Target, a DUF4365 domain-containing protein from Streptomyces: MSLNQDNRQGFYGEAFFQATVAAAGFTAQKQAEADLYLTDFDVGHPGPLGRLRYPKIGVQVKSSRNARLTQNDVRYKLKSKYYNELARPAHEWASPTFLVVVLVPKDPDDWMEVSADQLVLKDAAYWTCLHGQRQRQDLHPDTKVTLSVPRANLLTAEALRDMFDLADELRFQGQGVPVQ

Starting design, a 76-residue minibinder: SIYRERARKAVKRLIEDGMSDEAEALLDLFEYLLANDVSEDEYDDMVYELFPDVPPEYNDIFDSIYSIYKIWKKSQ

Backbone model:
Amino acid sequence: MSLNQDNRQGFYGEAFFQATVAAAGFTAQKQAEADLYLTDFDVGHPGPLGRLRYPKIGVQVKSSRNARLTQNDVRYKLKSKYYNELARPAHEWASPTFLVVVLVPKDPDDWMEVSADQLVLKDAAYWTCLHGQRQRQDLHPDTKVTLSVPRANLLTAEALRDMFDLADELRFQGQGVPVQ
Amino acid sequence: SIYRERARKAVKRLIEDGMSDEAEALLDLFEYLLANDVSEDEYDDMVYELFPDVPPEYNDIFDSIYSIYKIWKKSQ
């Protein structure tokens, strides 16, 4: 008996993210009780980067088989309670914390292609920073906030460095410009 | 009703920004929600299909409409 599809999707999305982090030369530590801390991973840089030595950022990883792509954006709906926490100013967090959305094919059989030459993990992941966005405490707690994550925020090795650069800015120069 | 009044208030920014037809269509969708049992996933699909040209800076309005419906539904 395998995991149900929602649990499989969650584990696959986290594996996708971890592969990207490792390939980029960063470390990822899975939080043991992530549901209590709203941060799935502490992502670290071994050594100096920006103004800090051994900086860390938080990352919440979500996956979706139903996200919609437009020409410029990924449409993703996030539970309002998680949105409201991630939207708090970065200085209210121990470390700046980002959202990553991993888009996966609807059929789990299509998640990977395997050959002797390569492993292909489908489809793509995108990142965003919600820190400083308007709170939506007006919404019923069982409803969701619709996010438009720029497709330019494709999660790559360079994107991870961009996230650390933004985190450095958020720590030392006040609130950065939110990613829309 | 108080919920319809809240919905009219929620779409006001669409009207102010020159999207009165879209505001009317969204209020019609709200009436549809009140008459049917619509999940949030179904609502999201309808929004995607019915409002393809509304920029994402108005996402908050569509989220408010479903939230008002949810509050109404829980009060029934």

All structures and effects on binding described here were predicted by computation, not measured.

## Step 1: Y48F and N59F

With Y48F and N59F, the design was expected to be a stronger binder. On binder helix 3, Phe48 lay against target Arg68 just as the tyrosine had. On helix 4, Asn59 had touched target Thr146 and hydrogen-bonded to Ser148; Phe59 gave up that bond but rested on Arg75, Thr146 and Ser148. Broader cover of these strand residues may have outweighed the loss of salt bridges from binder Asp44 to Arg75 and binder Asp63 to Lys77, although neither edit was tested alone. Both were carried into the working design.

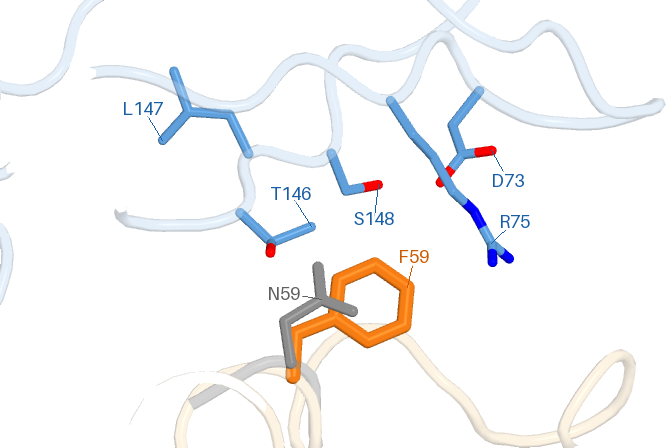
N59F beside target Arg75, Thr146 and Ser148, with the old side chain gray, the new one orange and target residues blue. Throughout, dashed lines are the polar contacts of just the one model drawn; a bond that most other predictions lack is treated as absent in the text.

## Step 2: E40D

The predicted effect of E40D was strongly negative. Glu40, on binder helix 3, had packed against target Lys77, Thr143 and Lys144, with a salt bridge to Lys77 and a hydrogen bond to the Lys144 backbone. Aspartate, one methylene shorter, kept only the salt bridge, suggesting that charge without reach was insufficient. Glu40 stayed.

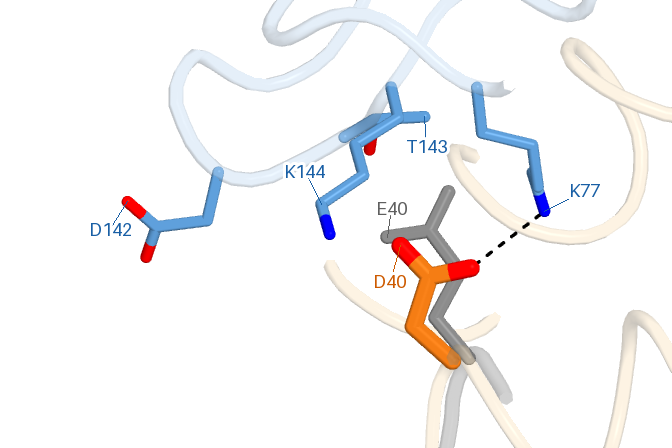
E40D near target Lys77, Thr143 and Lys144.

## Step 3: D63E and Y66L

The modelled interface deteriorated sharply with D63E and Y66L, both on binder helix 4. Asp63 had sat against target Val145 and Thr146, hydrogen-bonding to the latter's backbone and side chain, while Tyr66 had leaned on Thr143. The variant could not be placed reliably on the target, so its contacts offered no explanation. Neither edit was kept.

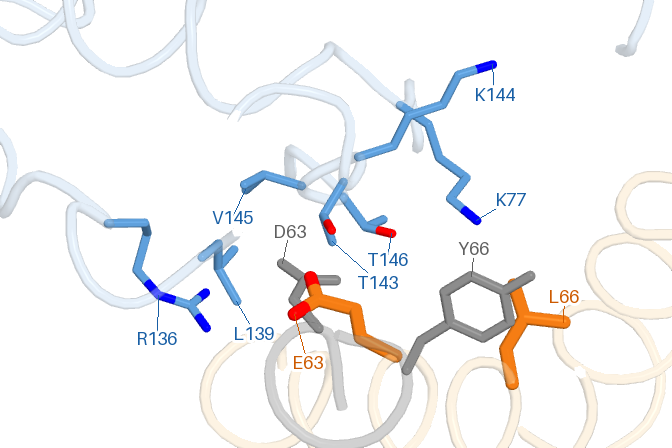
D63E and Y66L with target Thr143, Val145 and Thr146.

## Step 4: E40L

E40L was expected to hurt considerably. Leucine still touched target Lys144, but its nonpolar side chain could neither pair with Lys77 nor accept the backbone hydrogen bond. Binder Asp63 regained a salt bridge to Lys77, apparently too little compensation, and the edit was dropped.

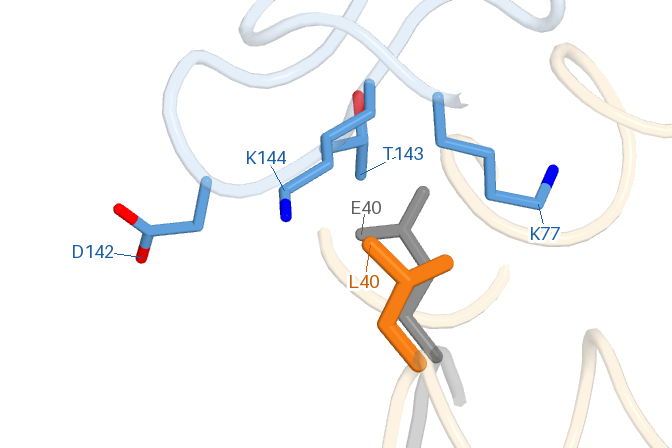
E40L among target Lys77, Thr143 and Lys144.

## Step 5: D44Y and I71M

Combining D44Y and I71M gave a design far inferior by the score. Binder Asp44, on helix 3, had formed a salt bridge with target Arg68 and touched Lys77; binder Ile71, on helix 4, had rested on His140. Removing an acid from between basic residues could have been costly, but no dependable pose emerged and the edits could not be separated. Both were discarded.

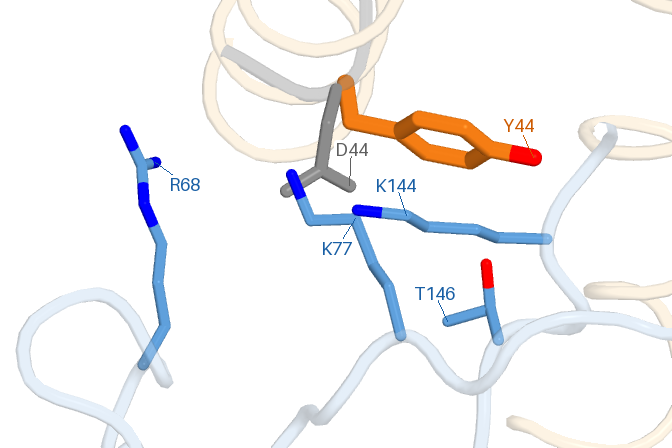
D44Y near target Arg68 and Lys77.

## Step 6: E40Q and D44N

The E40Q and D44N variant was expected to be a much weaker binder. Gln40 retained contact with target Thr143 and Lys144, including the backbone hydrogen bond, but lost Lys77. Asn44 still touched Lys77 but had no salt bridge to Arg68. Since amides preserve shape while removing charge, the result suggested that this basic patch favored acids. The working design kept both of its carboxylates.

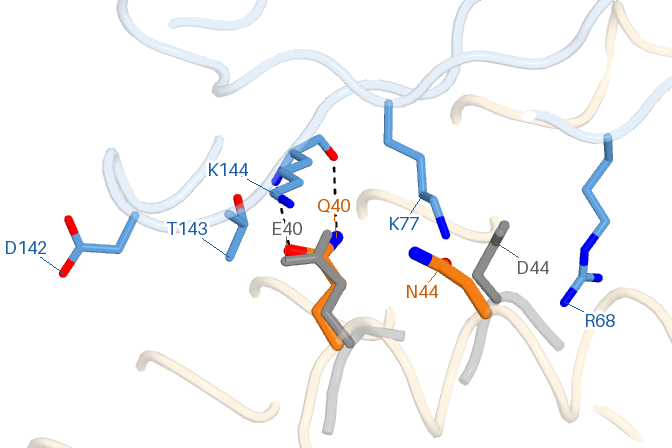
E40Q and D44N facing target Arg68, Lys77, Thr143 and Lys144.

## Step 7: P52D and D60E

P52D with D60E had a large negative predicted effect. Pro52, in a binder loop, had made no lasting contact with the target. Asp60, on helix 4, had paired with target Arg134 and hydrogen-bonded through its own backbone to Arg136. The variant's placement was too uncertain to reveal a cause, and it was set aside.

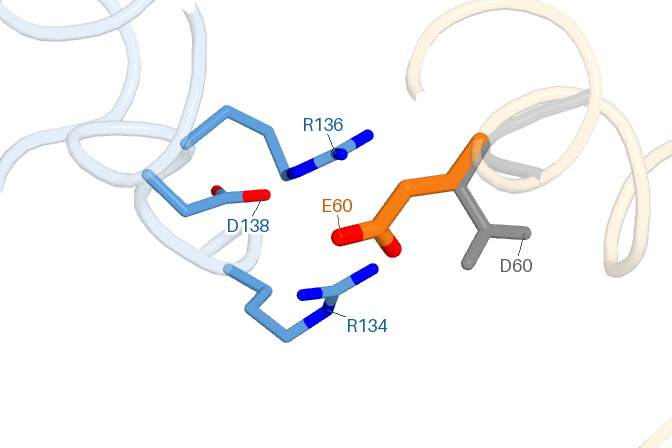
D60E near target Arg134 and Arg136, with the variant laid onto the earlier design's pose.

## Step 8: F48L and D63E

Under F48L and D63E, the modelled interface deteriorated severely. The edits removed the binder ring lying on target Arg68 and lengthened the acid that bonded to Thr146. As in step 3, D63E came with an unreliable pose. This hinted that the Thr146 bonds needed a short side chain, though D63E was never tried alone. The working design was unchanged.

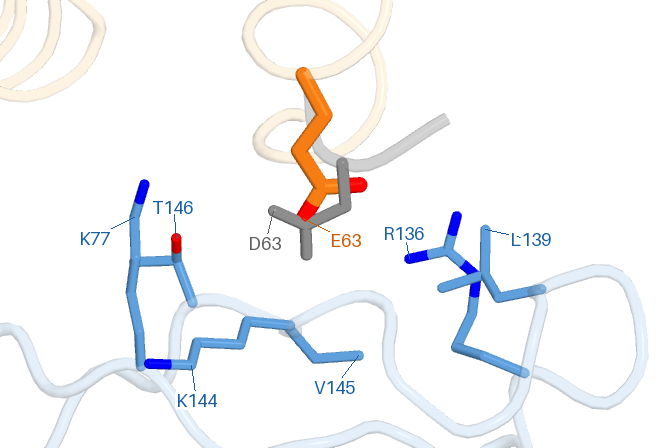
D63E beside target Val145 and Thr146.

## Step 9: E40H and D60E

E40H and D60E together were expected to hurt badly. His40 lay against target Thr143 and Lys144 without glutamate's salt bridge or backbone hydrogen bond. Glu60 still paired with Arg134 but lost the bond to Arg136. Binder Asp44 also parted from Arg68, and Ser67 took over contact with Thr143 from binder Tyr66 and Lys70. With losses so widespread, neither edit could be singled out, and neither was retained.

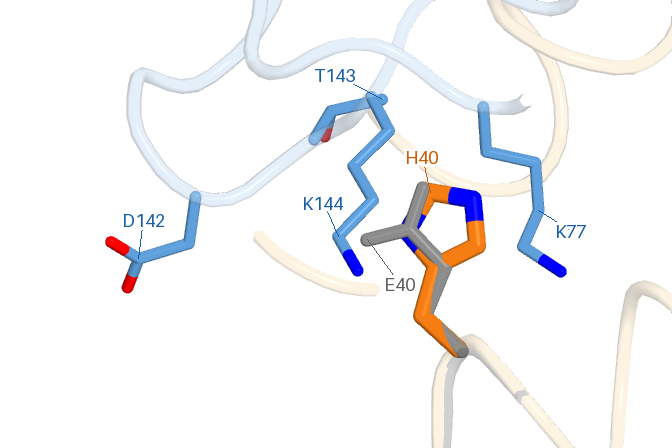
E40H next to target Lys77, Thr143 and Lys144.

## Step 10: E40S

E40S was inferior by the score. The small serine only grazed target Lys77 and Lys144, lacking glutamate's salt bridge and hydrogen bond, and Thr143 again exchanged binder Tyr66 and Lys70 for Ser67. The contacts did not explain why serine cost less than aspartate or leucine. Glu40 remained.

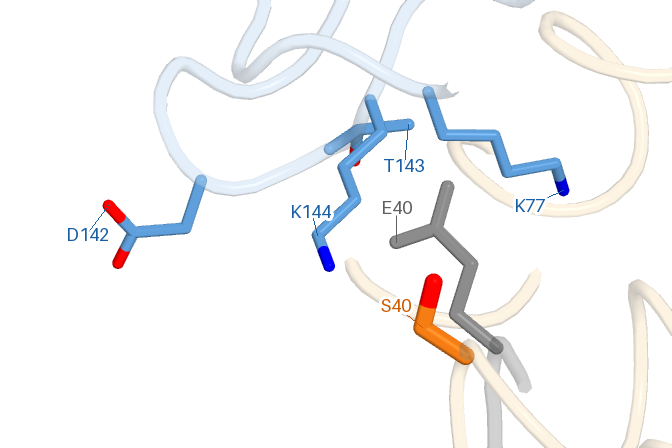
E40S near target Lys77 and Lys144.

## Step 11: K70Y

With K70Y, the modelled interface improved. Lys70, on binder helix 4, had touched His140 and Thr143 in a target loop; Tyr70 covered both and reached Asp142 as well. Binder Ser67 gained packing and a hydrogen bond with Thr143, while binder Lys74 lost contact with His140. A broad, rigid ring probably fitted this loop better than a flexible lysine. K70Y joined the working design.

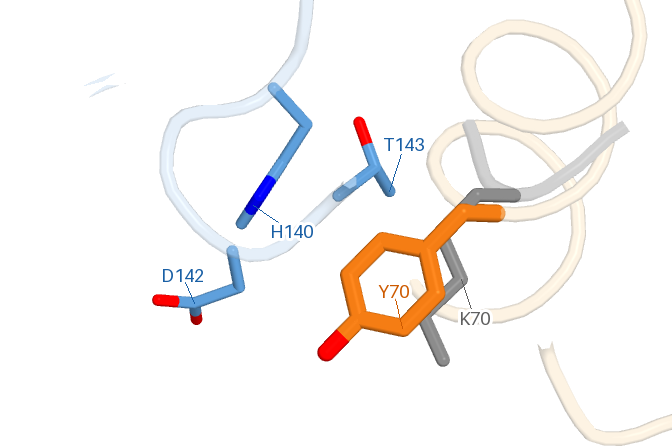
K70Y against target His140, Asp142 and Thr143.

## Step 12: D44W

D44W was expected to make a far weaker binder. Asp44 had by then been bridging target Arg68 and Lys77; tryptophan touched Lys77 and Thr146 but formed neither salt bridge, and binder Glu40 lost its hold on Lys77. New contacts from binder Asp41 to Lys77, Phe48 to Arg75 and Asp63 to Arg136 did not compensate. In line with the tyrosine and asparagine variants, the result pointed to a need for negative charge here, and Asp44 was kept.

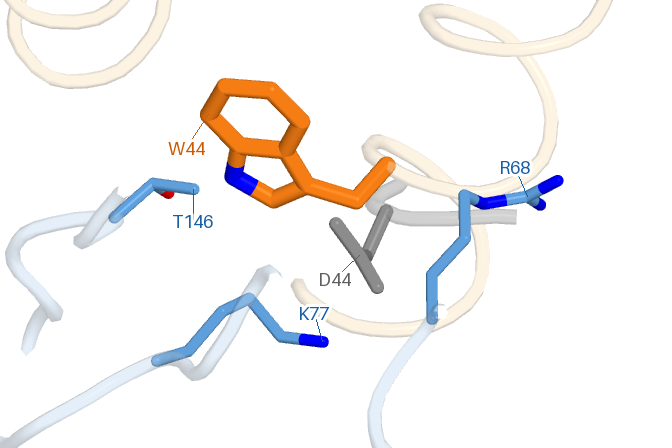
D44W with target Arg68, Lys77 and Thr146.

## Step 13: E40Q and D60E

For E40Q paired with D60E, the predicted effect was negative. Gln40 again held the hydrogen bond to the target Lys144 backbone while losing Lys77, which binder Asp63 picked up. Glu60 preserved the links to both Arg134 and Arg136, and binder Ser67 lost its bond to Thr143. The missing charge at position 40 was a likely cause, although the edits were not separated. The pair was not adopted.

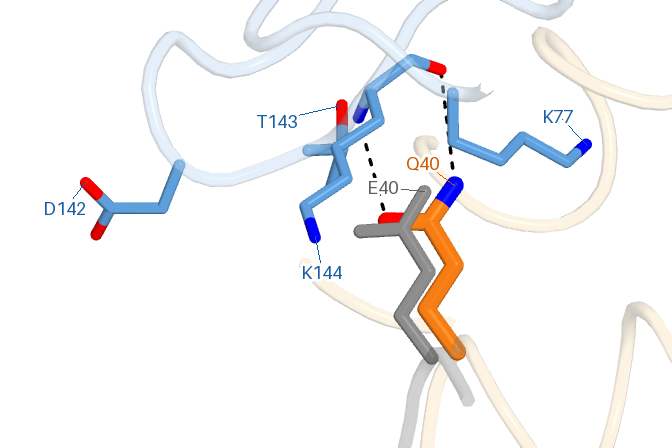
E40Q beside target Lys77, Thr143 and Lys144.

## Step 14: F59Y

F59Y left predicted binding essentially unchanged. Tyr59 lay on target Arg75, Thr146 and Ser148 as phenylalanine had, and its hydroxyl added a hydrogen bond to Asp73. Such a bond may only repay the cost of displacing water, so the shared ring seemed to matter more. The working design retained Phe59.

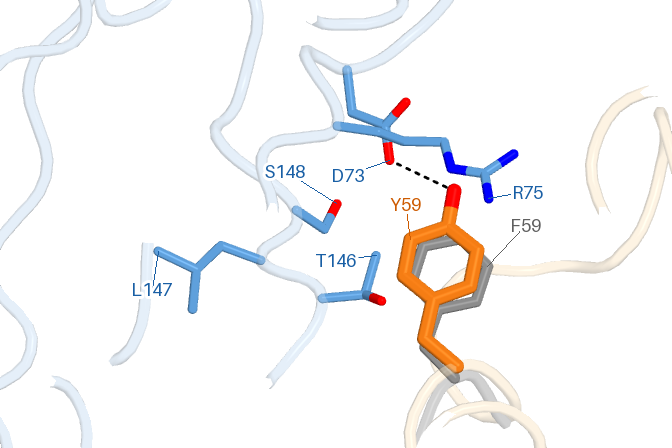
F59Y with target Asp73, Arg75, Thr146 and Ser148.

## Step 15: E40L

Tried again with Tyr70 present, E40L was far inferior by the score. Of glutamate's target partners, leucine again kept only Lys144, without the hydrogen bond, and binder Ser67 lost its bond to Thr143. The added ring evidently could not replace the polar contacts at position 40, so the edit was rejected.

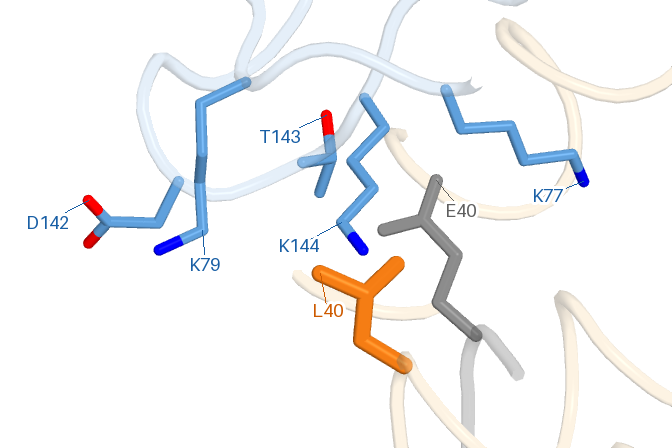
E40L near target Lys77, Thr143 and Lys144.

## Step 16: E40G and Y66L

E40G with Y66L caused a large deterioration in the modelled interface. Gly40, having no side chain, made no persistent target contact, and Leu66 only brushed target Thr143. The binder's Asp44 lost its salt bridge to Arg68 and its Ser67 the bond to Thr143, though Asp63 paired with Lys77. Lost contacts, and perhaps glycine's poor helix propensity, could account for the result, but the share of each edit was unknown. Neither was carried forward.

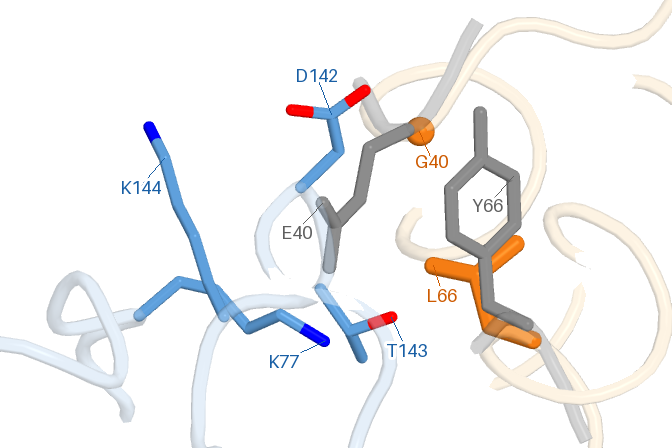
E40G and Y66L near target Lys77, Thr143 and Lys144.

## The final design

The best design came from step 11 and carried Y48F, N59F and K70Y. It had a confidently modelled interface and was expected to be a much stronger binder than the starting design.

Final sequence: SIYRERARKAVKRLIEDGMSDEAEALLDLFEYLLANDVSEDEYDDMVFELFPDVPPEYFDIFDSIYSIYYIWKKSQ

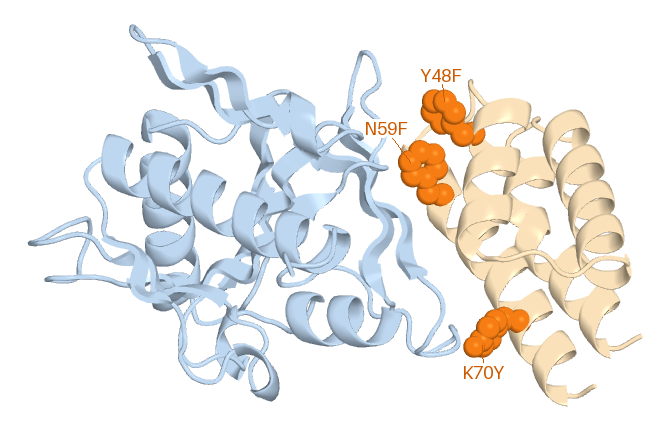
The whole final complex, with the target pale blue, the binder pale orange and the side chains changed from the start as orange spheres.

## What the target wants

On binder helix 3, the predictions favored acids facing the target's basic residues. Glu40 combined the charge for Lys77 with the reach for the Lys144 backbone, and every variant replacing it fared worse. Asp44 bridged Arg68 and Lys77, with binder Asp45 and Phe48 also engaging Arg68.

On helix 4, they favored aromatic rings at position 70, over the target loop from His140 to Thr143, and probably at position 59, over Arg75, Thr146 and Ser148, where phenylalanine and tyrosine did about equally well. Between them, binder Asp60 engaged Arg134 and Arg136, Asp63 bonded to Thr146, and Tyr66 and Ser67 met Thr143. The case for keeping the short acids at 60 and 63 and the rings at 48 and 66 was less direct, resting on paired edits.

The predictions argued most clearly against shortening or neutralizing Glu40 and against replacing Asp44 with a bulky ring. Aromatic surface appeared useful where it extended existing packing, and costly where it displaced an acid from the basic patch.